Antibody substitutions against Babesia TRM112

The target is the multifunctional methyltransferase subunit TRM112 from Babesia, or possibly one domain of it. The site spans several strands and loops, including the end of the chain.

Target sequence: MRLITHNLIMCNTDKCVGGYPLRISLSIEDNACKTEPQVLNPQFIRKIIKRMDYPVLVEAAKSIGLQLPSTYSEEDLEDEKFIAHIHHCILEFHVLEATMQCPKCDRVYKVSKGIPNMLHVESVD

Starting antibody Fv: VH: EVQLVQSGAEVKKPGASVKVSCKASGYGFTDWILHWVRQAPGQGLEWMGRIVPLSGLTNYAQKFQGRVTMTRDTSISTAYMELSRLRSDDTAVYYCARGPTGYWGQGTLVTVSS VL: QSVLTQPPSVSEAPRQRVTISCSGSSSLLGKSDVHWYQQLPGKAPKLLIYYDNKRAAGVSDRFSGSKSGTSASLAISGLQSEDEADYYCAAADLSLQALVFGGGTKLTVL

Backbone model:
Amino acid sequence: MRLITHNLIMCNTDKCVGGYPLRISLSIEDNACKTEPQVLNPQFIRKIIKRMDYPVLVEAAKSIGLQLPSTYSEEDLEDEKFIAHIHHCILEFHVLEATMQCPKCDRVYKVSKGIPNMLHVESVD
Amino acid sequence: EVQLVQSGAEVKKPGASVKVSCKASGYGFTDWILHWVRQAPGQGLEWMGRIVPLSGLTNYAQKFQGRVTMTRDTSISTAYMELSRLRSDDTAVYYCARGPTGYWGQGTLVTVSS
Amino acid sequence: QSVLTQPPSVSEAPRQRVTISCSGSSSLLGKSDVHWYQQLPGKAPKLLIYYDNKRAAGVSDRFSGSKSGTSASLAISGLQSEDEADYYCAAADLSLQALVFGGGTKLTVL
């Protein structure tokens, strides 16, 4: 799972009212993550970062051992180092084994082999 | 049907430990966070902590940090809460609960007396 | 630090309406949904209202919830003797990853 994907994922439990973002907890065992190089496209990064929920991206990055500035400016969008770092965080870093939890309903989701399992679970009351 | 069935009542002396179990059935045990809440006689509900059964990750109320341990065995769909160095003011009914919108266990009375 | 404050007791006559208040900080109630539980004597708590105003399955429409700013309310209309119970509000403290309960309110139906 890449952070570009995580930024779009919401809780889908029937009784949940738009739980977001899901909190990531990396597995402490084995290779829970990996980096796979991707060709940098700076224009794509400048466009996509404006469409992402950036505060959510910052918190997600922190939860997996990455660092991002708490805010960014228009000057940062022309900074090649900033653009490359965003590219690394959202496209090159892969979460392979983790849990995610909904902050609203306590639903737990599993990330396994890089795939978030978002199957619906009935809330039985 | 969803059920959280807790272990039976216990009587302990000051300084001892107690371990309460909570067996889940009727739902995917690892799909939901489980909370532990206690209630002293004539008192309100007091949150003790929570566990993520899939990962085993825990978070404890500051008051119980260092005295409480929450664990689970996913093979038998059972959560455990252990409270150490018991005092008379730990006398309470102890509950497990599945998230803030889910079911509660029936409660386990723990009495700490000399 | 995180505290939810409820009145210790409320009372009202049968068939009347009562409200139970729950107040907290902006960092708690301004950011988190409120849940309400009914506890009958000798019983485990039972969910009544979740996410401020949604009734749990099987809960009468005599029960309703609302939240405005740092204050939440549980309203019970058409009071009946079986409504005599303790009522608790709860909210998640997102920064501490903790659940906070109010002190509870004992409802007496005169």
């Amino acid at each position: 799972m890449r952070l570009i994907t995580h930024n779009l994922i919401m809780c889908n439990t029937d009784k949940c009212v738009g739980g977001y973002p899901l909190r990531i907890s990396l597995s402490i065992e084995d290779n829970a993550c990996k980096t796979e190089p991707q060709v940098l496209n700076p224009q794509f990064i400048r466009k996509i970062i404006k469409r992402m929920d950036y505060p959510v991206l910052v918190e997600a990055a922190k939860s997996i051992g990455l660092q991002l500035p708490s805010t960014y400016s228009e000057e940062d969008l022309e900074d090649e180092k900033f653009i490359a770092h965003i590219h690394h965080c959202i496209l090159e870093f892969h979460v392979l084994e983790a849990t995610m939890q909904c902050p609203k309903c306590d639903r737990v989701y599993k990330v396994s082999k890089g795939i978030p399992n978002m199957l619906h679970v009935e809330s039985v009351d | 049907e969803v059920q959280l069935v807790q272990s039976g009542a216990e009587v302990k002396k000051p300084g001892a430990s107690v371990k309460v179990s909570c067996k889940a059935s009727g739902y995917g045990f690892t799909d939901w966070i489980l909370h532990w809440v206690r209630q002293a006689p004539g008192q309100g509900l007091e949150w003790m902590g929570r566990i993520v059964p899939l990962s085993g990750l825990t978070n404890y109320a500051q008051k119980f940090q260092g005295r409480v341990t929450m664990t689970r065995d996913t093979s038998i769909s059972t959560a455990y809460m252990e409270l150490s160095r018991l005092r008379s003011d730990d006398t309470a009914v102890y509950y497990c609960a599945r998230g803030p919108t889910g079911y509660w266990g029936q409660g386990t009375l723990v009495t700490v007396s000399s | 630090q995180s505290v939810l404050t409820q009145p210790p007791s409320v009372s009202e006559a049968p068939r009347q309406r009562v409200t139970i208040s729950c107040s907290g900080s902006s960092s708690l109630l301004g950011k988190s949904d409120v849940h309400w539980y009914q506890q009958l004597p000798g019983k485990a708590p039972k969910l009544l209202i979740y996410y401020d105003n949604k009734r749990a399955a099987g809960v009468s429409d005599r029960f309703s919830g609302s939240k405005s700013g740092t204050s939440a309310s549980l309203a019970i209309s058409g009071l009946q003797s079986e409504d005599e119970a303790d009522y608790y509000c709860a909210a998640a403290d997102l920064s501490l990853q903790a659940l906070v309960f109010g002190g509870g309110t004992k409802l007496t139906v005169l």

Numbering runs sequentially along each chain. Antibody residues are marked heavy or light, and all others belong to the target. The site takes in Thr13, Lys15 to Val17, Arg23, Ser25, much of Thr99 to Lys110, Val121 and Ser123 to Asp125.

Every structure and binding effect here comes from a prediction model, and none is measured. Each candidate is made from and compared with the baseline, the best design so far.

Candidate 1 has aspartate in place of heavy Leu54, phenylalanine in place of heavy Arg98 and histidine in place of heavy Gly99. The leucine packs on Thr99, Val108 and Lys110, the arginine grazes Ser123 and Val124, and the glycine grazes Asp106. How does it fare?

Result: It scores far below the baseline, with no reliable pose. A charge may suit the leucine's partly nonpolar patch poorly, though any of the substitutions could be responsible.

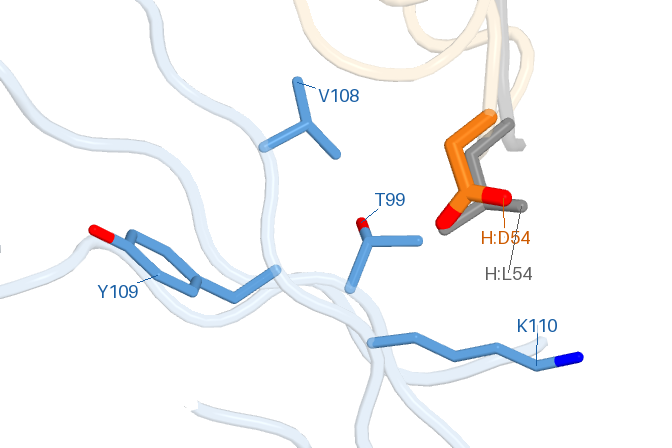
Aspartate at heavy 54, overlaid on the baseline pose near Thr99, Val108 and Lys110, with the old side chain gray, the new one orange and the target blue. Dashes in these pictures mark polar contacts in a single prediction; the text goes by what most predictions agree on, which may be fewer bonds.

Candidate 2 puts aspartate in place of heavy Pro100, lysine in place of heavy Gly102 and asparagine in place of light Leu94. The proline rests on Asp106, the glycine has no regular partner, and the leucine's backbone hydrogen-bonds to Arg23. What happens?

Result: Predicted affinity falls sharply, and the placement is uncertain. One possibility is repulsion between the new aspartate and Asp106.

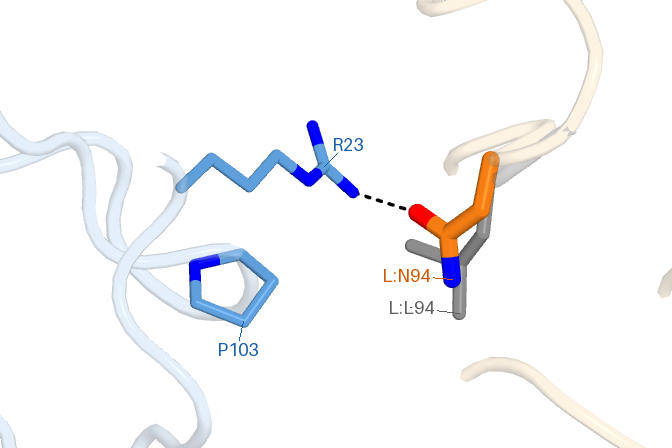
Asparagine in place of light Leu94, with Arg23 and Pro103.

Candidate 3 has isoleucine in place of heavy Leu54, threonine in place of heavy Arg98 and glycine in place of heavy Tyr103. Besides the leucine and arginine contacts already described, the tyrosine packs on Val124 and hydrogen-bonds to the Asp125 backbone. Where does it rank?

Result: It ranks far lower, without a dependable pose. Glycine cannot reproduce the tyrosine's contacts, so isoleucine need not be the cause.

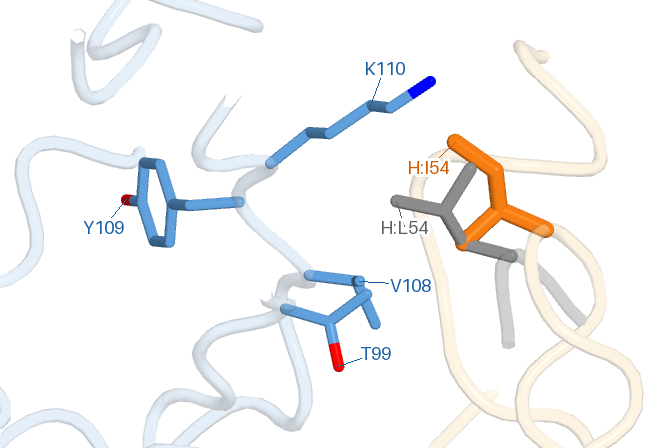
Isoleucine in place of heavy Leu54, with Thr99, Val108 and Lys110.

Candidate 4 has valine in place of heavy Leu54, leucine in place of heavy Gly99 and phenylalanine in place of light Leu94. The old residues meet the Val108 patch, Asp106 and Arg23, respectively. What do these nonpolar substitutions do?

Result: The predicted effect is strongly negative, and no clear pose emerges. Valine may reach less of the patch, while leucine offers the charged Asp106 no polar side-chain partner.

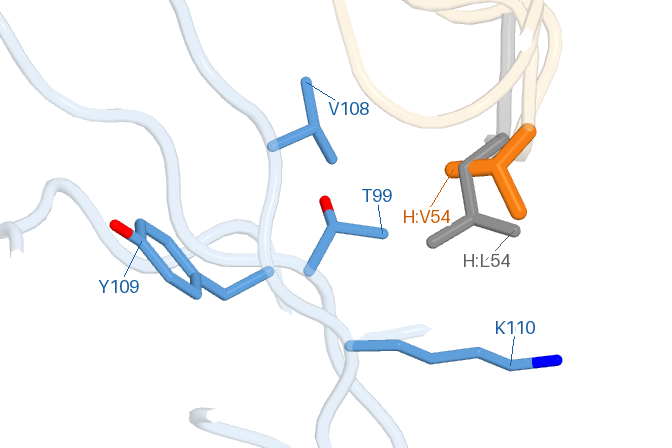
Valine in place of heavy Leu54, with Thr99, Val108 and Lys110.

Candidate 5 puts asparagine in place of heavy Gly26, arginine in place of heavy Ser55 and threonine in place of light Tyr51. The glycine brushes Val124 and the serine Thr99. The tyrosine packs on Cys16, Val17 and Lys104 and hydrogen-bonds to the backbone of Lys104 and Cys105. Help or hurt?

Result: The set is expected to hurt, and its pose is unresolved. Threonine is probably too small to bridge the two target loops as the ring does.

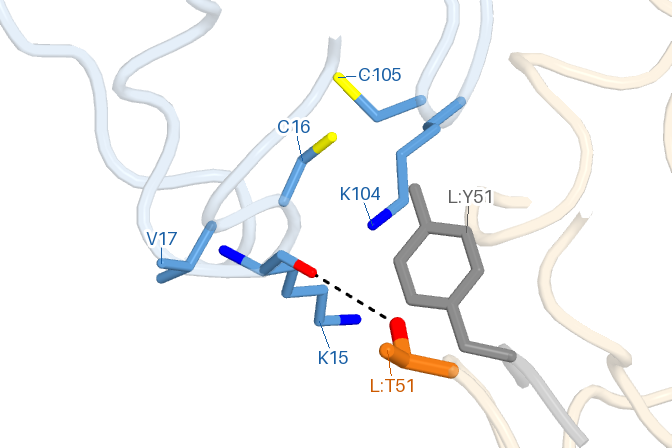
Threonine in place of light Tyr51, with Cys16, Val17, Lys104 and Cys105.

Candidate 6 has alanine in place of heavy Gly26, beside Val124, and arginine in place of light Tyr50, a framework residue lying against Lys15. It also has asparagine in place of the loop-bridging light Tyr51. How does it compare?

Result: It scores below the baseline and cannot be placed reliably. Losing the bridging ring and bringing a positive charge near Lys15 are both plausible costs.

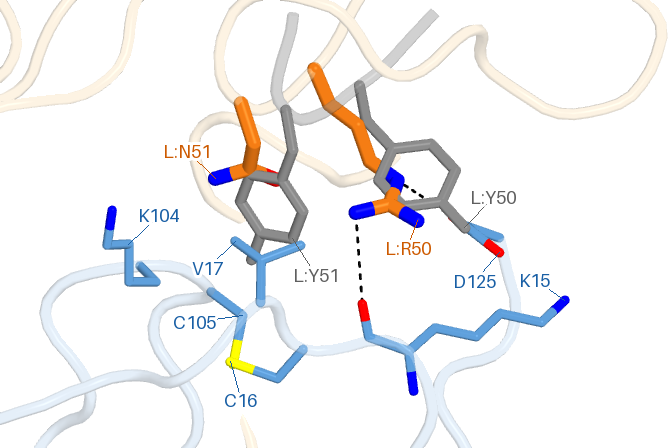
Arginine at light 50 and asparagine at light 51, with Lys15, Cys16, Val17 and Lys104.

Candidate 7 has aspartate in place of heavy Gly26, leucine in place of heavy Gly99 and phenylalanine in place of light Tyr50. The glycines skim Val124 and Asp106, and the tyrosine touches Lys15. What is the effect?

Result: Predicted affinity falls steeply, with no trustworthy pose. Leucine at heavy 99 is a suspect, being shared with candidate 4, but it is not tested alone.

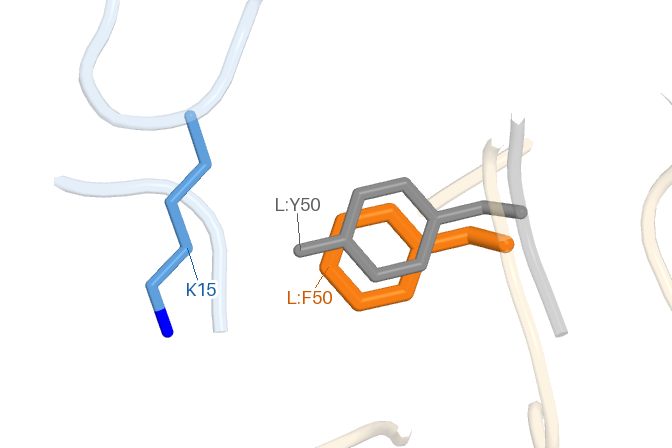
Phenylalanine in place of light Tyr50, with Lys15.

Candidate 8 puts histidine in place of heavy Gly102, isoleucine in place of light Tyr50 and methionine in place of light Leu94. The glycine lacks a steady contact, the tyrosine meets Lys15, and the leucine's backbone bonds to Arg23. Which way does it go?

Result: It ranks about level, and the baseline stays. Histidine packs on Asp125, and methionine keeps the Arg23 bond while reaching Pro103. Isoleucine leaves Lys15, and hydrogen bonds from heavy Tyr103 to Asp125 and light Tyr51 to Lys104 disappear. Gains and losses seem to cancel.

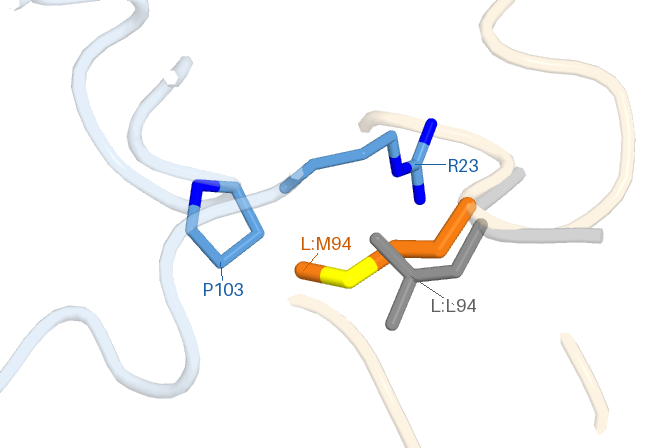
Methionine in place of light Leu94, with Arg23 and Pro103.

Candidate 9 has asparagine in place of heavy Ser55, lysine in place of heavy Gly99 and asparagine in place of heavy Thr101. The serine only brushes Thr99, the glycine Asp106, and the threonine Cys105 and Asp125. What follows?

Result: The predicted effect is positive, and all three substitutions enter the baseline. Heavy Asn55 packs on and hydrogen-bonds to Thr99, heavy Lys99 forms a salt bridge with Asp106, and heavy Asn101 bonds to the Val124 backbone. Light Gln97 also gains a bond to Gln101. These polar pairings probably outweigh the contacts that heavy Val2 and heavy Tyr103 lose at the target's tail.

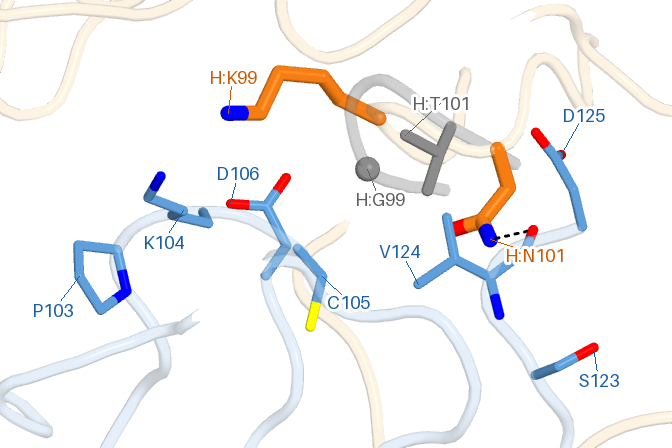
Lysine at heavy 99 and asparagine at heavy 101, with Cys105, Asp106, Val124 and Asp125.

Candidate 10 has asparagine in place of both heavy Leu54 and heavy Pro100, and isoleucine in place of light Leu99. The heavy leucine covers the Val108 patch, the proline now rests on Cys105, and the light leucine has no consistent partner. Where does it land?

Result: It scores far below the baseline, and its pose is uncertain. A small polar side chain at heavy 54 may give up useful packing.

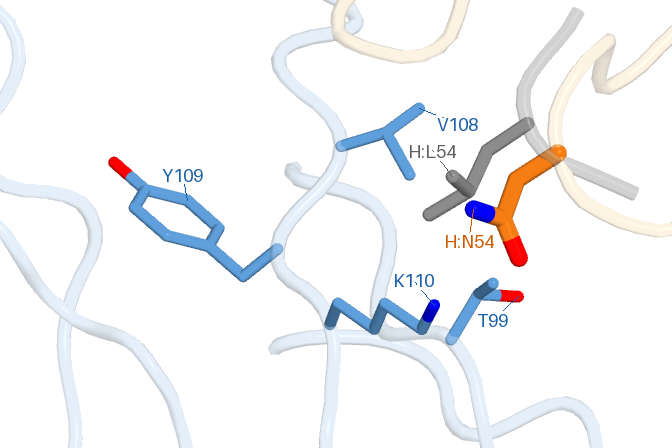
Asparagine in place of heavy Leu54, with Thr99, Val108 and Lys110.

Candidate 11 puts proline in place of heavy Leu54, isoleucine in place of heavy Lys99 and arginine in place of heavy Tyr103. The leucine sits on the Val108 patch, the lysine pairs with Asp106, and the tyrosine now has no stable contact. How does it do?

Result: The set is expected to hurt greatly and gives no convincing pose. Isoleucine cannot form the salt bridge, and proline may distort the second heavy-chain binding loop.

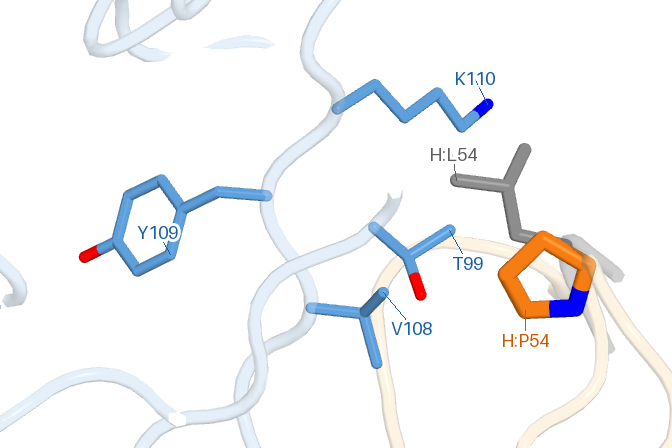
Proline in place of heavy Leu54, with Thr99, Val108 and Lys110.

Candidate 12 has glutamine in place of heavy Pro100 and phenylalanine in place of light Tyr51. The proline packs on Cys105, while the tyrosine here touches Val17 and bonds to the Lys104 backbone. What does the pair do?

Result: Predicted affinity rises, and both substitutions are carried forward. Glutamine keeps the Cys105 contact, phenylalanine packs on Cys16 and Lys104, and heavy Asn101 gains a hydrogen bond to Ser123. The ring seems to matter more than its hydroxyl, though the credit cannot be divided.

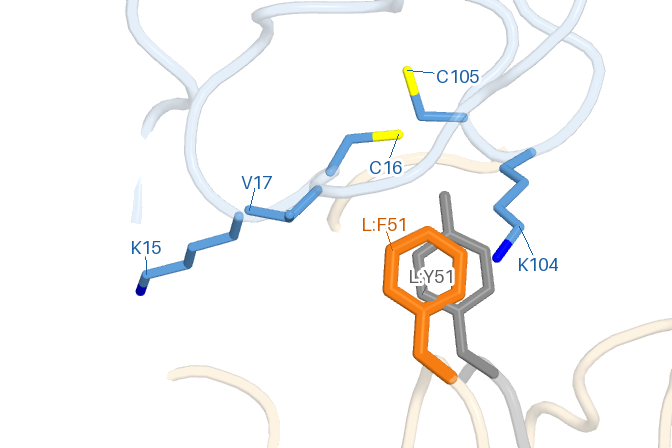
Phenylalanine in place of light Tyr51, with Cys16, Val17 and Lys104.

Candidate 13 has alanine in place of heavy Asp31, whose backbone bonds to that of Val108, and leucine in place of light Phe51, which lies on Cys16 and Lys104. Does it rank higher or lower?

Result: It ranks lower. Alanine preserves the backbone bond, but leucine packs only on Val17, suggesting that a flat ring spans the two loops better. The lost negative charge could also matter.

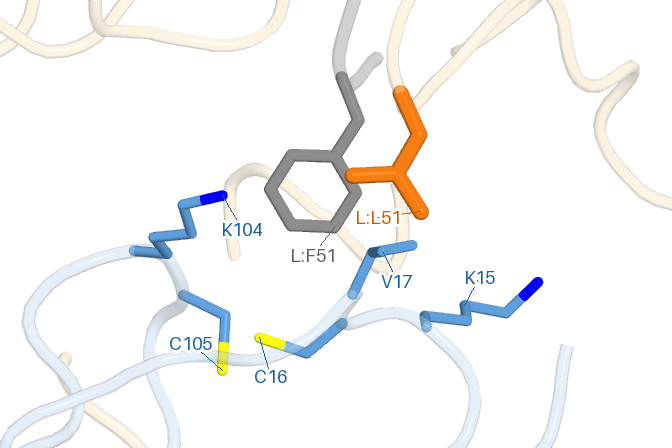
Leucine in place of light Phe51, with Cys16, Val17 and Lys104.

Candidate 14 puts glycine in place of heavy Asp31, histidine in place of heavy Asn101 and tyrosine in place of light Phe51. The aspartate makes the Val108 backbone bond, the asparagine bonds to Ser123, and the phenylalanine touches Cys16 and Lys104. What is predicted?

Result: The predicted effect is negative. The backbone bond survives, but histidine exchanges the Ser123 bond for packing on Val124, and tyrosine meets Cys16 and Val17 without Lys104. As in candidate 13, losing either the Lys104 contact or the aspartate may contribute.

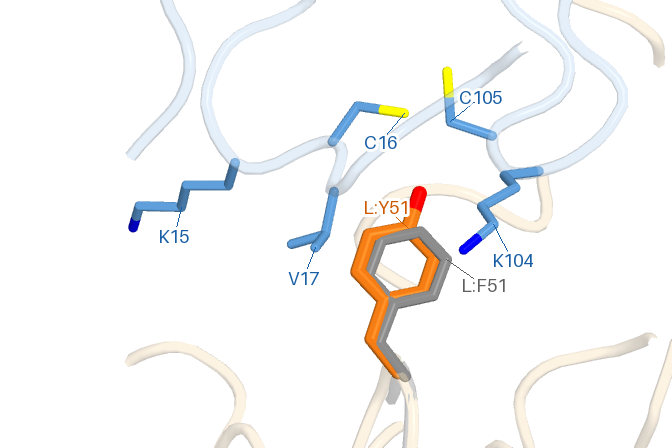
Tyrosine in place of light Phe51, with Cys16, Val17 and Lys104.

Candidate 15 has threonine in place of heavy Asn101, glutamate in place of light Asp33 and asparagine in place of light Leu94. The asparagine being replaced bonds to Ser123, the aspartate forms a salt bridge with Lys104, and the leucine now just grazes Pro103. How does it score?

Result: It scores above the baseline and replaces it, returning heavy 101 to its starting residue. The longer glutamate keeps the salt bridge and also packs on Lys104, light Asn94 hydrogen-bonds to Arg23, and light Phe51 gains Cys105. Threonine only skims Asp125, light Gln97 loses Arg23 and Gln101, and heavy Trp32 loses Cys105, so the light-chain gains are the likelier explanation. Asparagine at light 94 also appears in candidate 2, whose drop may therefore stem from its other substitutions.

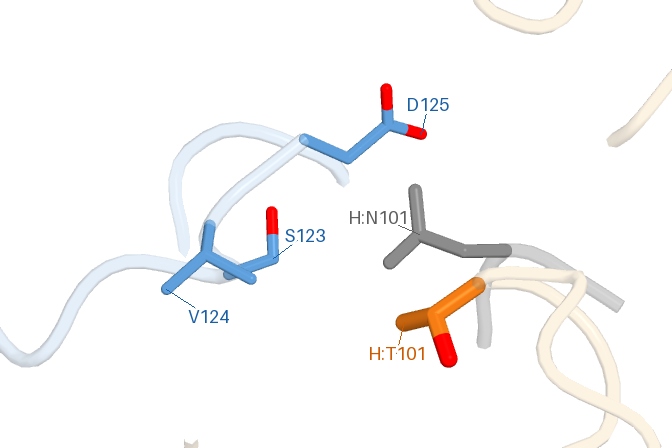
Threonine in place of heavy Asn101, with Ser123, Val124 and Asp125.

Candidate 16 has phenylalanine in place of heavy Leu54, alanine in place of heavy Asn55 and serine in place of light Asn94. The leucine packs on Thr99, Val108 and Lys110, the heavy asparagine touches Thr99, and the light one bonds to Arg23. What is the outcome?

Result: Predicted affinity falls. Phenylalanine misses Val108, alanine hardly reaches Thr99, and serine holds Arg23 through its backbone. New bonds from heavy Thr30 and heavy Asp31 to Lys110 apparently do not make up for the looser packing.

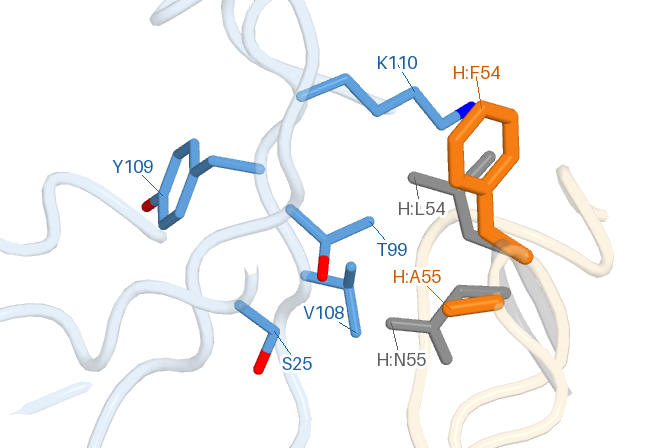
Phenylalanine at heavy 54 and alanine at heavy 55, with Thr99, Val108 and Lys110.

Candidate 17 puts asparagine in place of heavy Lys99, threonine in place of light Tyr50 and arginine in place of light Ala57. The lysine now makes a backbone hydrogen bond to Asp106, the tyrosine packs on Lys15, and the alanine brushes Asp125. Is it expected to help?

Result: It is expected to hurt. Asparagine keeps the backbone bond and threonine scarcely meets Lys15, but arginine packs on Val124 and Asp125, and light Lys54 and light Arg55 gain bonds to Lys15. The contacts do not readily explain the drop, although losing a positive charge near Asp106 may play a part.

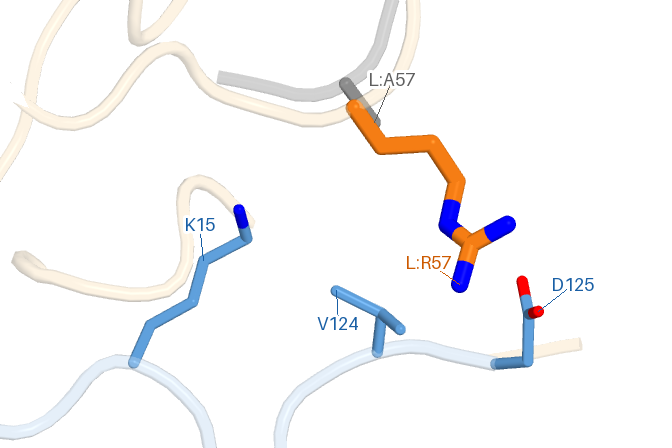
Arginine in place of light Ala57, with Lys15, Val124 and Asp125.

The best design overall is candidate 15, which ranks far above the start, with a moderately confident predicted interface. It carries heavy Asn55, Lys99 and Gln100, and light Glu33, Phe51 and Asn94.

Final sequence: VH: EVQLVQSGAEVKKPGASVKVSCKASGYGFTDWILHWVRQAPGQGLEWMGRIVPLNGLTNYAQKFQGRVTMTRDTSISTAYMELSRLRSDDTAVYYCARKQTGYWGQGTLVTVSS VL: QSVLTQPPSVSEAPRQRVTISCSGSSSLLGKSEVHWYQQLPGKAPKLLIYFDNKRAAGVSDRFSGSKSGTSASLAISGLQSEDEADYYCAAADNSLQALVFGGGTKLTVL

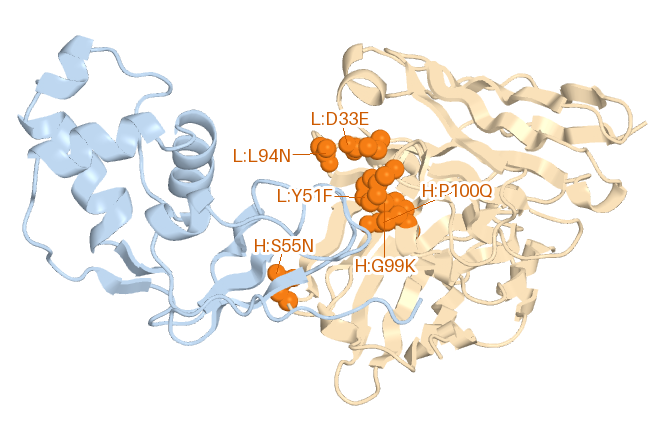
The final complex, with the target pale blue, the antibody pale orange and side chains that differ from the start as orange spheres.

What does this target want? The predictions favor a grip centered on its Lys104 to Val108 stretch. Heavy Asp31 and heavy Ile33 pair with its backbone, heavy Trp32 packs on Asp106 and Arg107, and heavy His35 bonds to Asp106. Among the residues tried, lysine is favored at heavy 99 near that aspartate, although its salt bridge does not persist in the final model. Glutamine suits heavy 100, against Cys105.

On one flank, the predictions favor leucine at heavy 54 over Thr99, Val108 and Lys110, with asparagine beside it at heavy 55. On the other, they favor phenylalanine at light 51 between the Cys16 and Lys104 loops, glutamate at light 33 to pair with Lys104, and asparagine at light 94 for Arg23.

They disfavor replacing heavy Leu54 or heavy Asp31, removing the ring at light 51, and putting a nonpolar side chain at heavy 99 or an acid at heavy 100. Because every candidate combines substitutions, each of these preferences remains an inference.